A glutamine near the C-terminus of the target, the elephant-family protein chromosome 7 open reading frame 50, lay at the centre of this largely helical site. Side chains from the first and fourth helices of a 93-residue minibinder converged on it, flanked by salt bridges.

Target sequence: APSLSPGEQRTLERKLKKERKKEEKQRLREAGSQPAPQTPATPTPVPSGATLALDYLCSWAQKHQDWKFQKTRQTWLLVNMYDSDKVPDEHFPTLLAYLEGLKGQARELTVQKAEARMQALDEAGAGNPDPLLLGQVQRVRQVLQLLS

Starting binder: SERRRRQLRQAAIDAVDHERFLADLRRLGDEDAIARLQEFFRRYLAIVAAGGPASPAELAALQRLAAEILANTSSKRTQKRLYYFLRGIIRSQ

Predicted starting complex, target first:
């Protein structure tokens, strides 16, 4: 194993502390995406991340005056948009419309990840079409043709 | 059937994108690409109407037209977007 100087060790320790804080913040963000229970006797069901993200998307599409950008909801959509169980087909055209407005790093990263996913799907489906795989391929190509 | 519903839904989505690409190509003045894209899409819809899958001859025709469309597209950005559109349609056949 390589030997570390005191400066390198402090740098490593800072990186490890940063990673732990990042993981804790992620856990808090996931917990914070659920509304706090407000009822006294029977807990209100907590909306899923999917429900919150799809409501965010639909509110954007309907131009609700209370709509505001929420990074957590956008990130959920970007991570899950290729899974039709999480983002149903009826919502995908609305999501594409939302994606059209992506700018800067979020847009570039989305394209890079879509290109990587297309390559992986090409390798996985090379001999035998799978309908689930085909659905993902169609979504990935639509994202690429829109954002490229 | 569920497969057929998905096929028809996808064709409807592709029809919207087709009109957008035609508008882009018209703005660019790429008339040979327009003609070939119109023929490509007519053949695609014929395969969809027949219920698929495409015969080898039908696939070869789509592949030839796709190459011609790309060769006659003057904008690199439009060409890249068309590549994904055309390839995606061919792959699903």

That glutamine, Q145, met binder residues D17, R81, Y84 and F85. All structures and outcomes here were computed by modelling the interface, and none was measured. Each mutant was built on, and compared with, the best design so far, the incumbent.

## Q10N/R91Y

The Q10N/R91Y mutant seemed, in the prediction, to bind less strongly than the starting design. In helix 1, N10 still rested against target Q138. In helix 4, R91 had formed a salt bridge with target D122 and a hydrogen bond to the L121 backbone. Tyrosine gave up both and lay against target G125, P129, L134 and V137, perhaps an inadequate exchange.

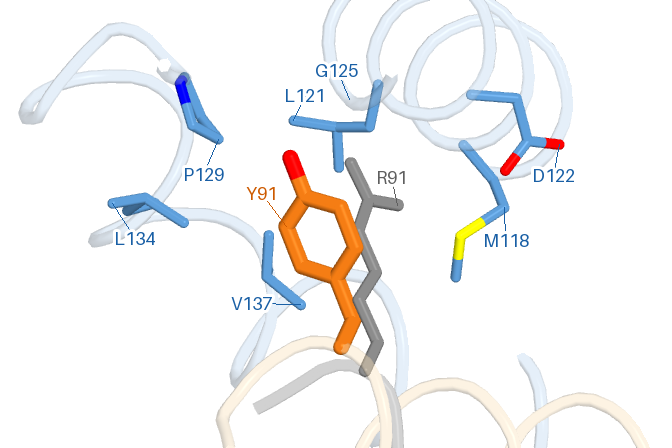
R91Y beside target L121, D122, L134 and V137, with the old side chain gray, the new one orange and target residues blue. In every panel, a dashed line is a polar contact in that particular model; a bond that most other predictions lack is treated as absent in the text.

## I13Y/R81L

I13Y/R81L was predicted to hurt binding badly, and no reliable pose emerged. Binder I13 had only grazed target Q142. R81, in helix 4, had hydrogen-bonded to the backbone of target L146 and S148, which a leucine side chain cannot do.

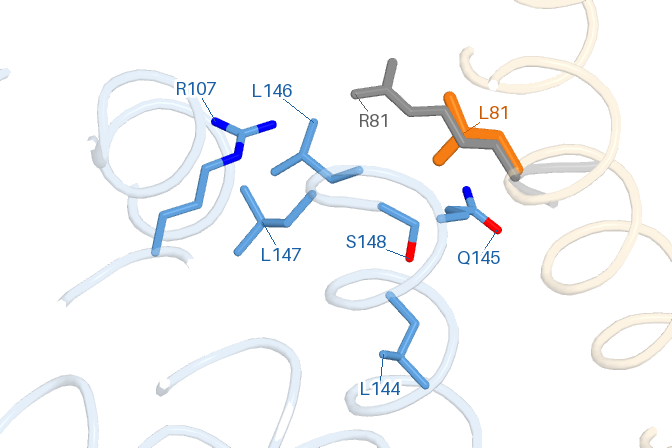
R81L, laid onto the earlier pose, with target R107, Q145, L146 and S148.

## R81W/R87H

Introducing R81W/R87H sharply lowered predicted binding and left the pose uncertain. Tryptophan removed a positive charge from beside target R107, but could hardly copy arginine's hydrogen bonds. Farther along helix 4, the shorter, mostly neutral histidine was a poor replacement for R87 in its salt bridge with target D122.

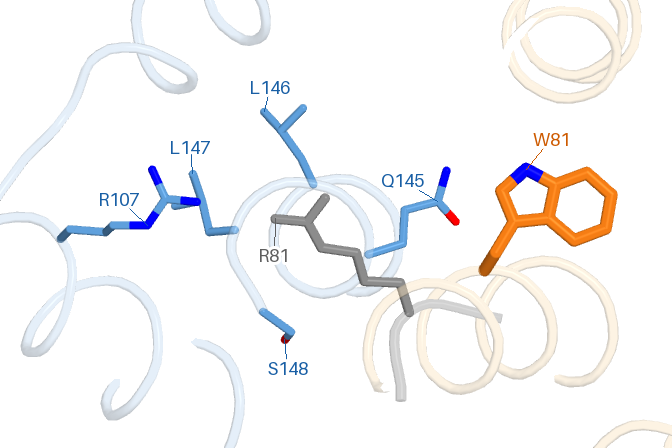
R81W, laid onto the earlier pose, with target R107, L146 and S148.

## R9M/R77L

By the model's reckoning, R9M/R77L was a far weaker binder than the incumbent, with no dependable placement. Binder R9 had paired with target D89, while R77 had brushed the terminal S148. Both substitutions removed positive charge, and either might have been responsible.

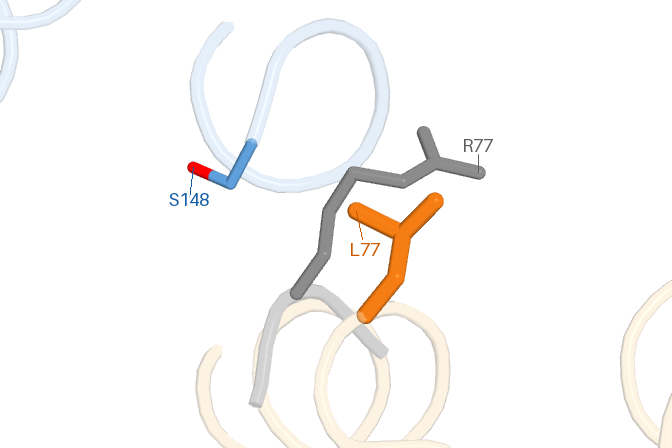
R77L near target S148.

## Q10I/Y84L

The Q10I/Y84L mutant appeared to bind far less strongly in the model, which could not place it securely. Binder Y84 had hydrogen-bonded to target E115 and covered L144 and Q145; leucine offered neither ring nor hydroxyl. I10 also removed an amide from beside target Q138.

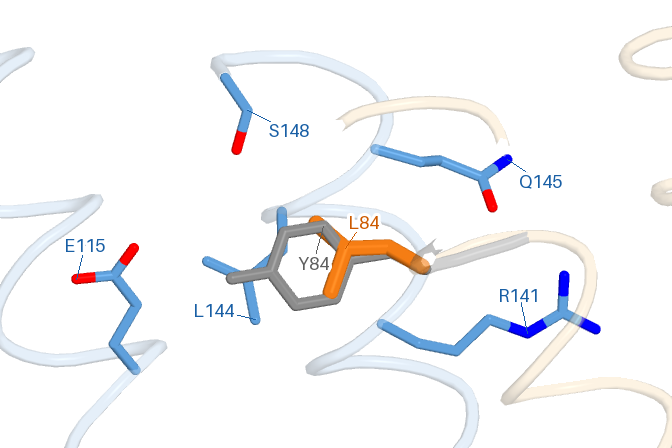
Y84L, laid onto the earlier pose, with target E115, L144 and Q145.

## Q10V/R81L

Q10V/R81L was expected to damage binding severely, and its pose was unresolved. Valine shortened the binder's neighbour to target Q138. R81L had now fared badly with different partners, suggesting that the arginine's hold on the target's C-terminus mattered.

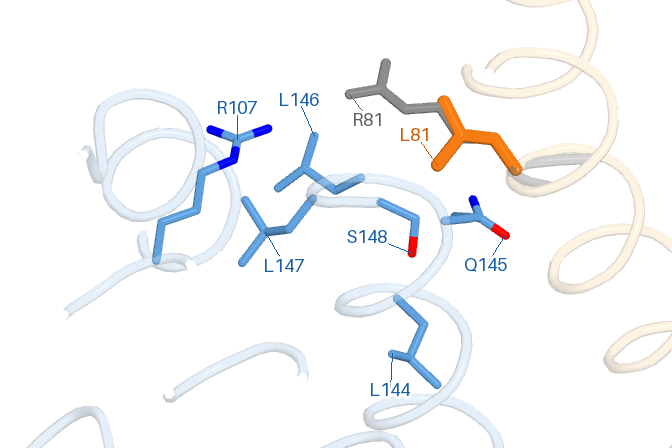
R81L, laid onto the earlier pose, with target R107, Q145 and S148.

## K80Q/R91M

Introducing K80Q/R91M raised predicted binding, and this mutant became the incumbent. Q80 stayed against target S148 but lost the salt bridge to E115. M91 also surrendered a salt bridge, yet settled among target M118, L121, D122 and V137, a mostly nonpolar patch that plausibly suited a flexible, oily chain.

The pose shifted as well. Binder D17 paired with target R141, F21 reached Q145, and Y84 met M118.

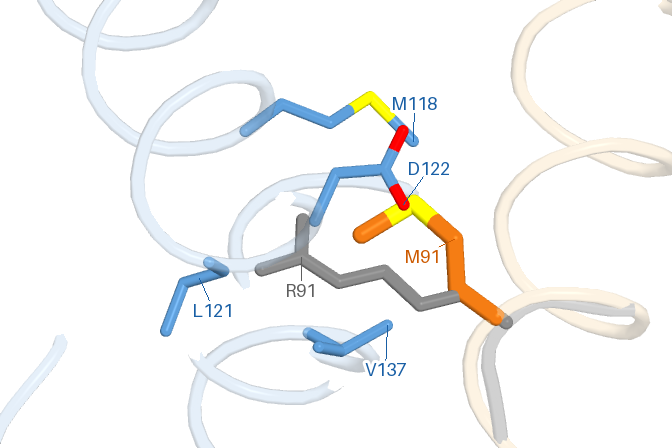
R91M, with the old binder laid onto the new pose, among target M118, L121, D122 and V137.

## D14E/I89E

The model rated D14E/I89E a much weaker binder than the incumbent and found no trustworthy pose. In helix 1, the longer glutamate may have spoiled the geometry of D14's salt bridge with target R141. Binder I89 had no steady target contact, so the interface did not explain any effect there.

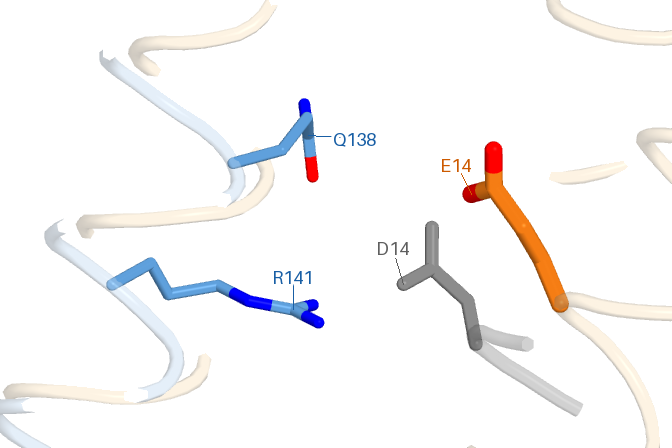
D14E, laid onto the earlier pose, with target Q138 and R141.

## D14Y/R87V

D14Y/R87V seemed, by prediction, to bind much more weakly, and its position was unsettled. Tyrosine put a bulky ring opposite target R141. Valine could supply neither R87's hydrogen bond to target Q119 nor its salt bridge with D122.

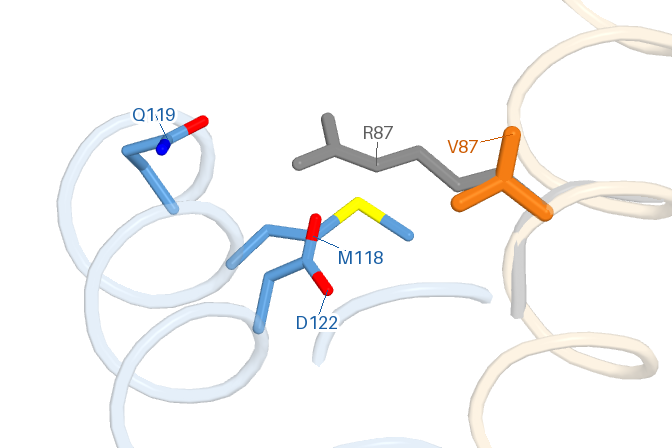
R87V, laid onto the earlier pose, with target M118, Q119 and D122.

## A49D/R77S

A49D/R77S was computed to harm binding greatly, leaving no credible pose. A49, in binder helix 2, had made no lasting target contact. R77 had by now formed a hydrogen bond to the backbone of target S148, probably beyond serine's reach.

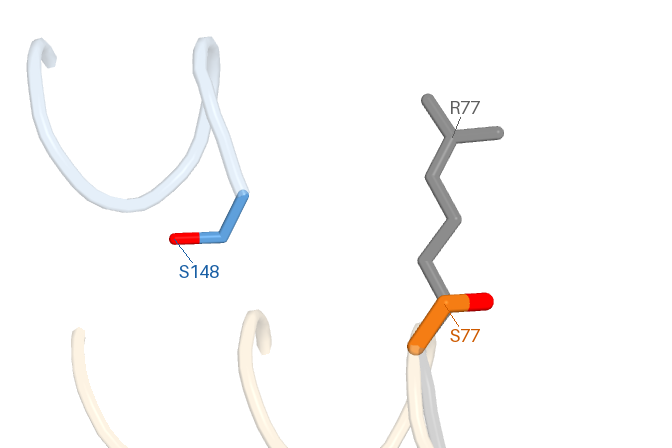
R77S, laid onto the earlier pose, near target S148.

## L45E/M91K

Introducing L45E/M91K cut predicted binding steeply. K91 restored a salt bridge with target D122 but abandoned methionine's nonpolar contacts, and binder D17 and F21 lost their links to target R141 and Q145, respectively. Position 45 had no steady target contact in either form, although a charge there might have disturbed the binder's own fold.

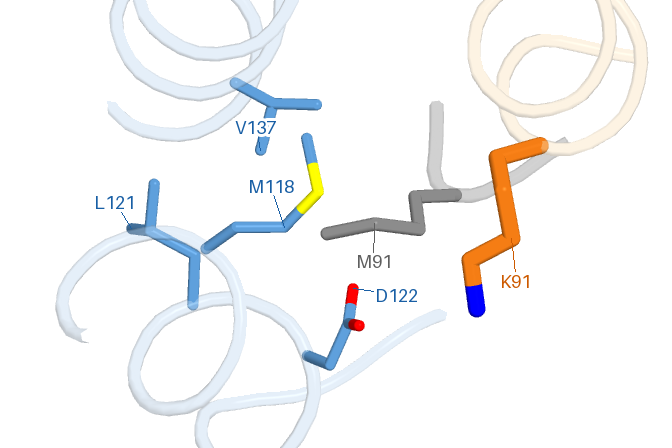
M91K with target M118, L121, D122 and V137.

## R5F/R87H

In the model's estimation, R5F/R87H bound far more weakly than the incumbent, with its pose in doubt. Binder R5 had no regular target partner, whereas R87 had engaged target M118, Q119 and D122. Histidine's shorter reach was the likelier cause, though the substitution was never tested alone.

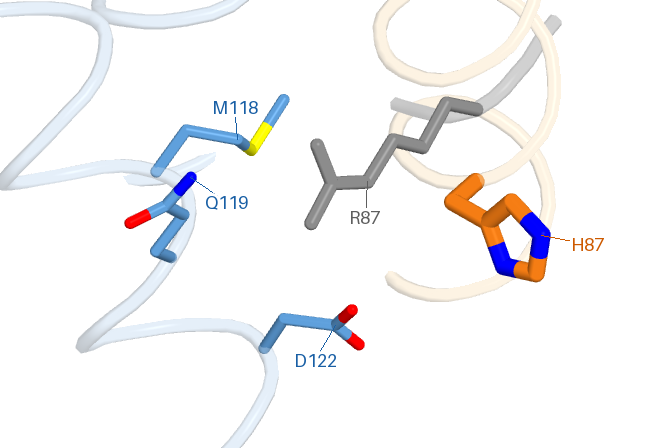
R87H with target M118, Q119 and D122.

## D17W/Q80K

The D17W/Q80K mutant seemed to bind more strongly in the prediction and became the incumbent. W17 traded a salt bridge with target R141 and a hydrogen bond to Q145 for ring contact with Q145 and L146. The return to K80 recovered the salt bridge with target E115. Either gain could have offset the loosening of binder F21 and Y84 from target Q145.

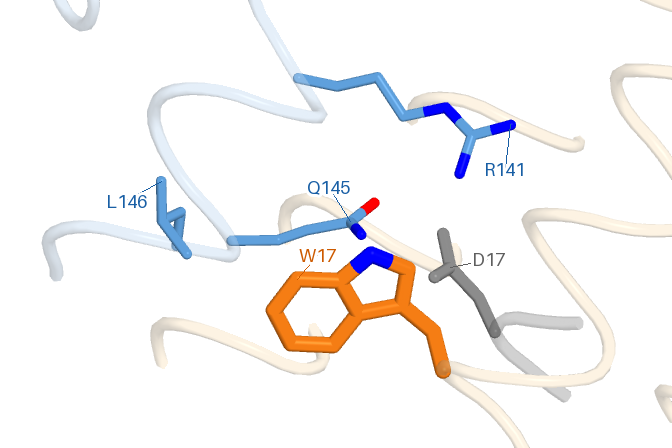
D17W with target R141, Q145 and L146.

## D14Y/Y84N

D14Y/Y84N was predicted to impair binding heavily, and no convincing pose remained. Tyrosine again removed the acid opposite target R141. The small, polar N84 was unlikely to cover target M118 and L144 as the aromatic ring had.

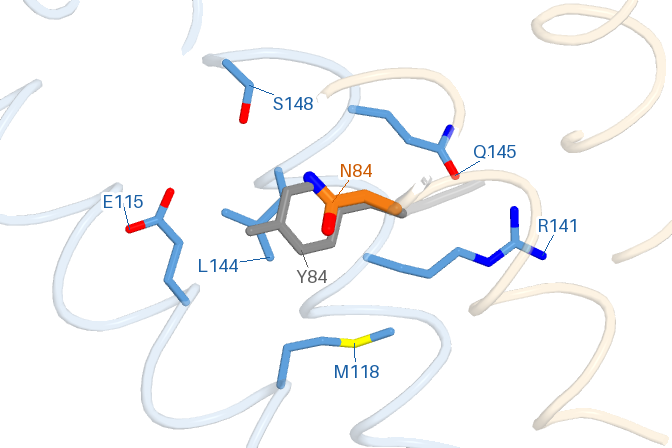
Y84N, laid onto the earlier pose, with target M118 and L144.

## Q10E/D14N

Introducing Q10E/D14N improved predicted binding, and both substitutions were kept. E10 only skimmed target Q138, while N14 replaced the salt bridge to R141 with a hydrogen bond. Binder W17 gained a hydrogen bond to target Q142, and R20 paired with E100, although Y84 and R87 left M118. The benefit may have come from this readjustment.

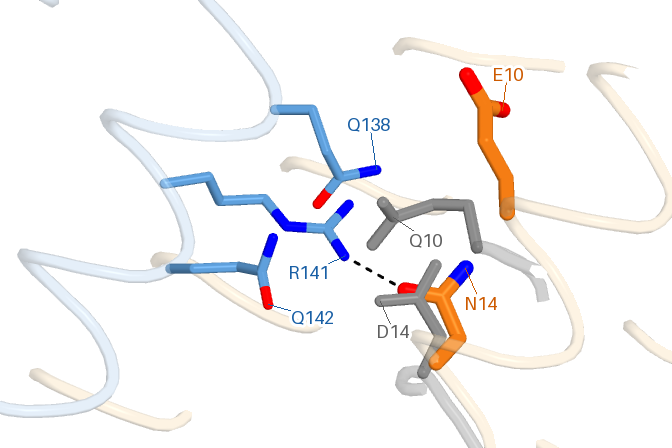
Q10E and D14N with target Q138, R141 and Q142.

## N14E/W17T

By the model's reckoning, N14E/W17T was far weaker than the incumbent and could not be placed with confidence. Threonine was presumably too small to span target Q142, Q145 and L146 as tryptophan had. Glutamate again lengthened the side chain facing target R141, suggesting that size mattered more than charge there.

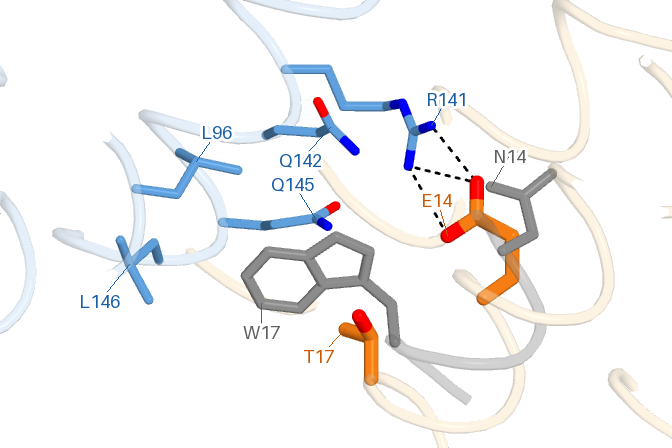
W17T and N14E with target R141, Q142, Q145 and L146.

## What the predictions favored

The best design carried Q10E/D14N/D17W/R91M. It was predicted to bind far better than the start, through a confidently modelled interface.

Final binder: SERRRRQLREAAINAVWHERFLADLRRLGDEDAIARLQEFFRRYLAIVAAGGPASPAELAALQRLAAEILANTSSKRTQKRLYYFLRGIIMSQ

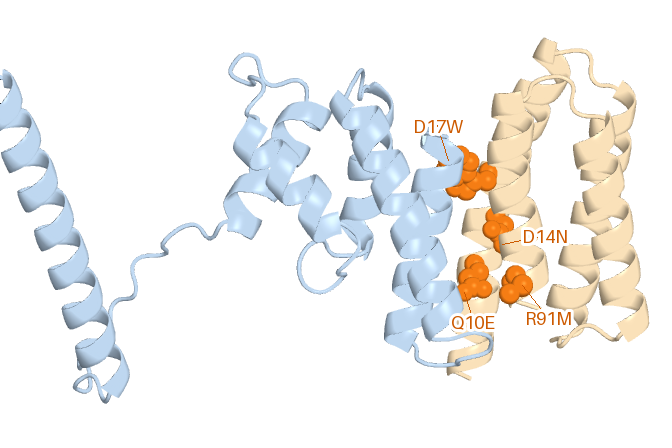
The final complex, with the target pale blue, the binder pale orange and side chains that differ from the start as orange spheres.

Because substitutions came in pairs, each preference remained an inference. In helix 1, the predictions favored a short polar residue at 14 facing target R141, tryptophan at 17 across Q142, Q145 and L146, and R20 opposite E100. Binder F21 and F85 brought further rings against target Q145.

In helix 4, they favored R81 at the target's C-terminus, aromatic Y84 over L144, and R87 paired with D122. K80 bridged to target E115, although glutamine was tolerated. Mutants with methionine at 91 fared better than those introducing tyrosine or lysine, though M91 was not among the final design's main contacts.

The changes to avoid, by these predictions, were long or bulky side chains at binder position 14, small ones at 17 once tryptophan was in place, loss of the ring at 84, and replacement of the arginines at 77, 81 and 87.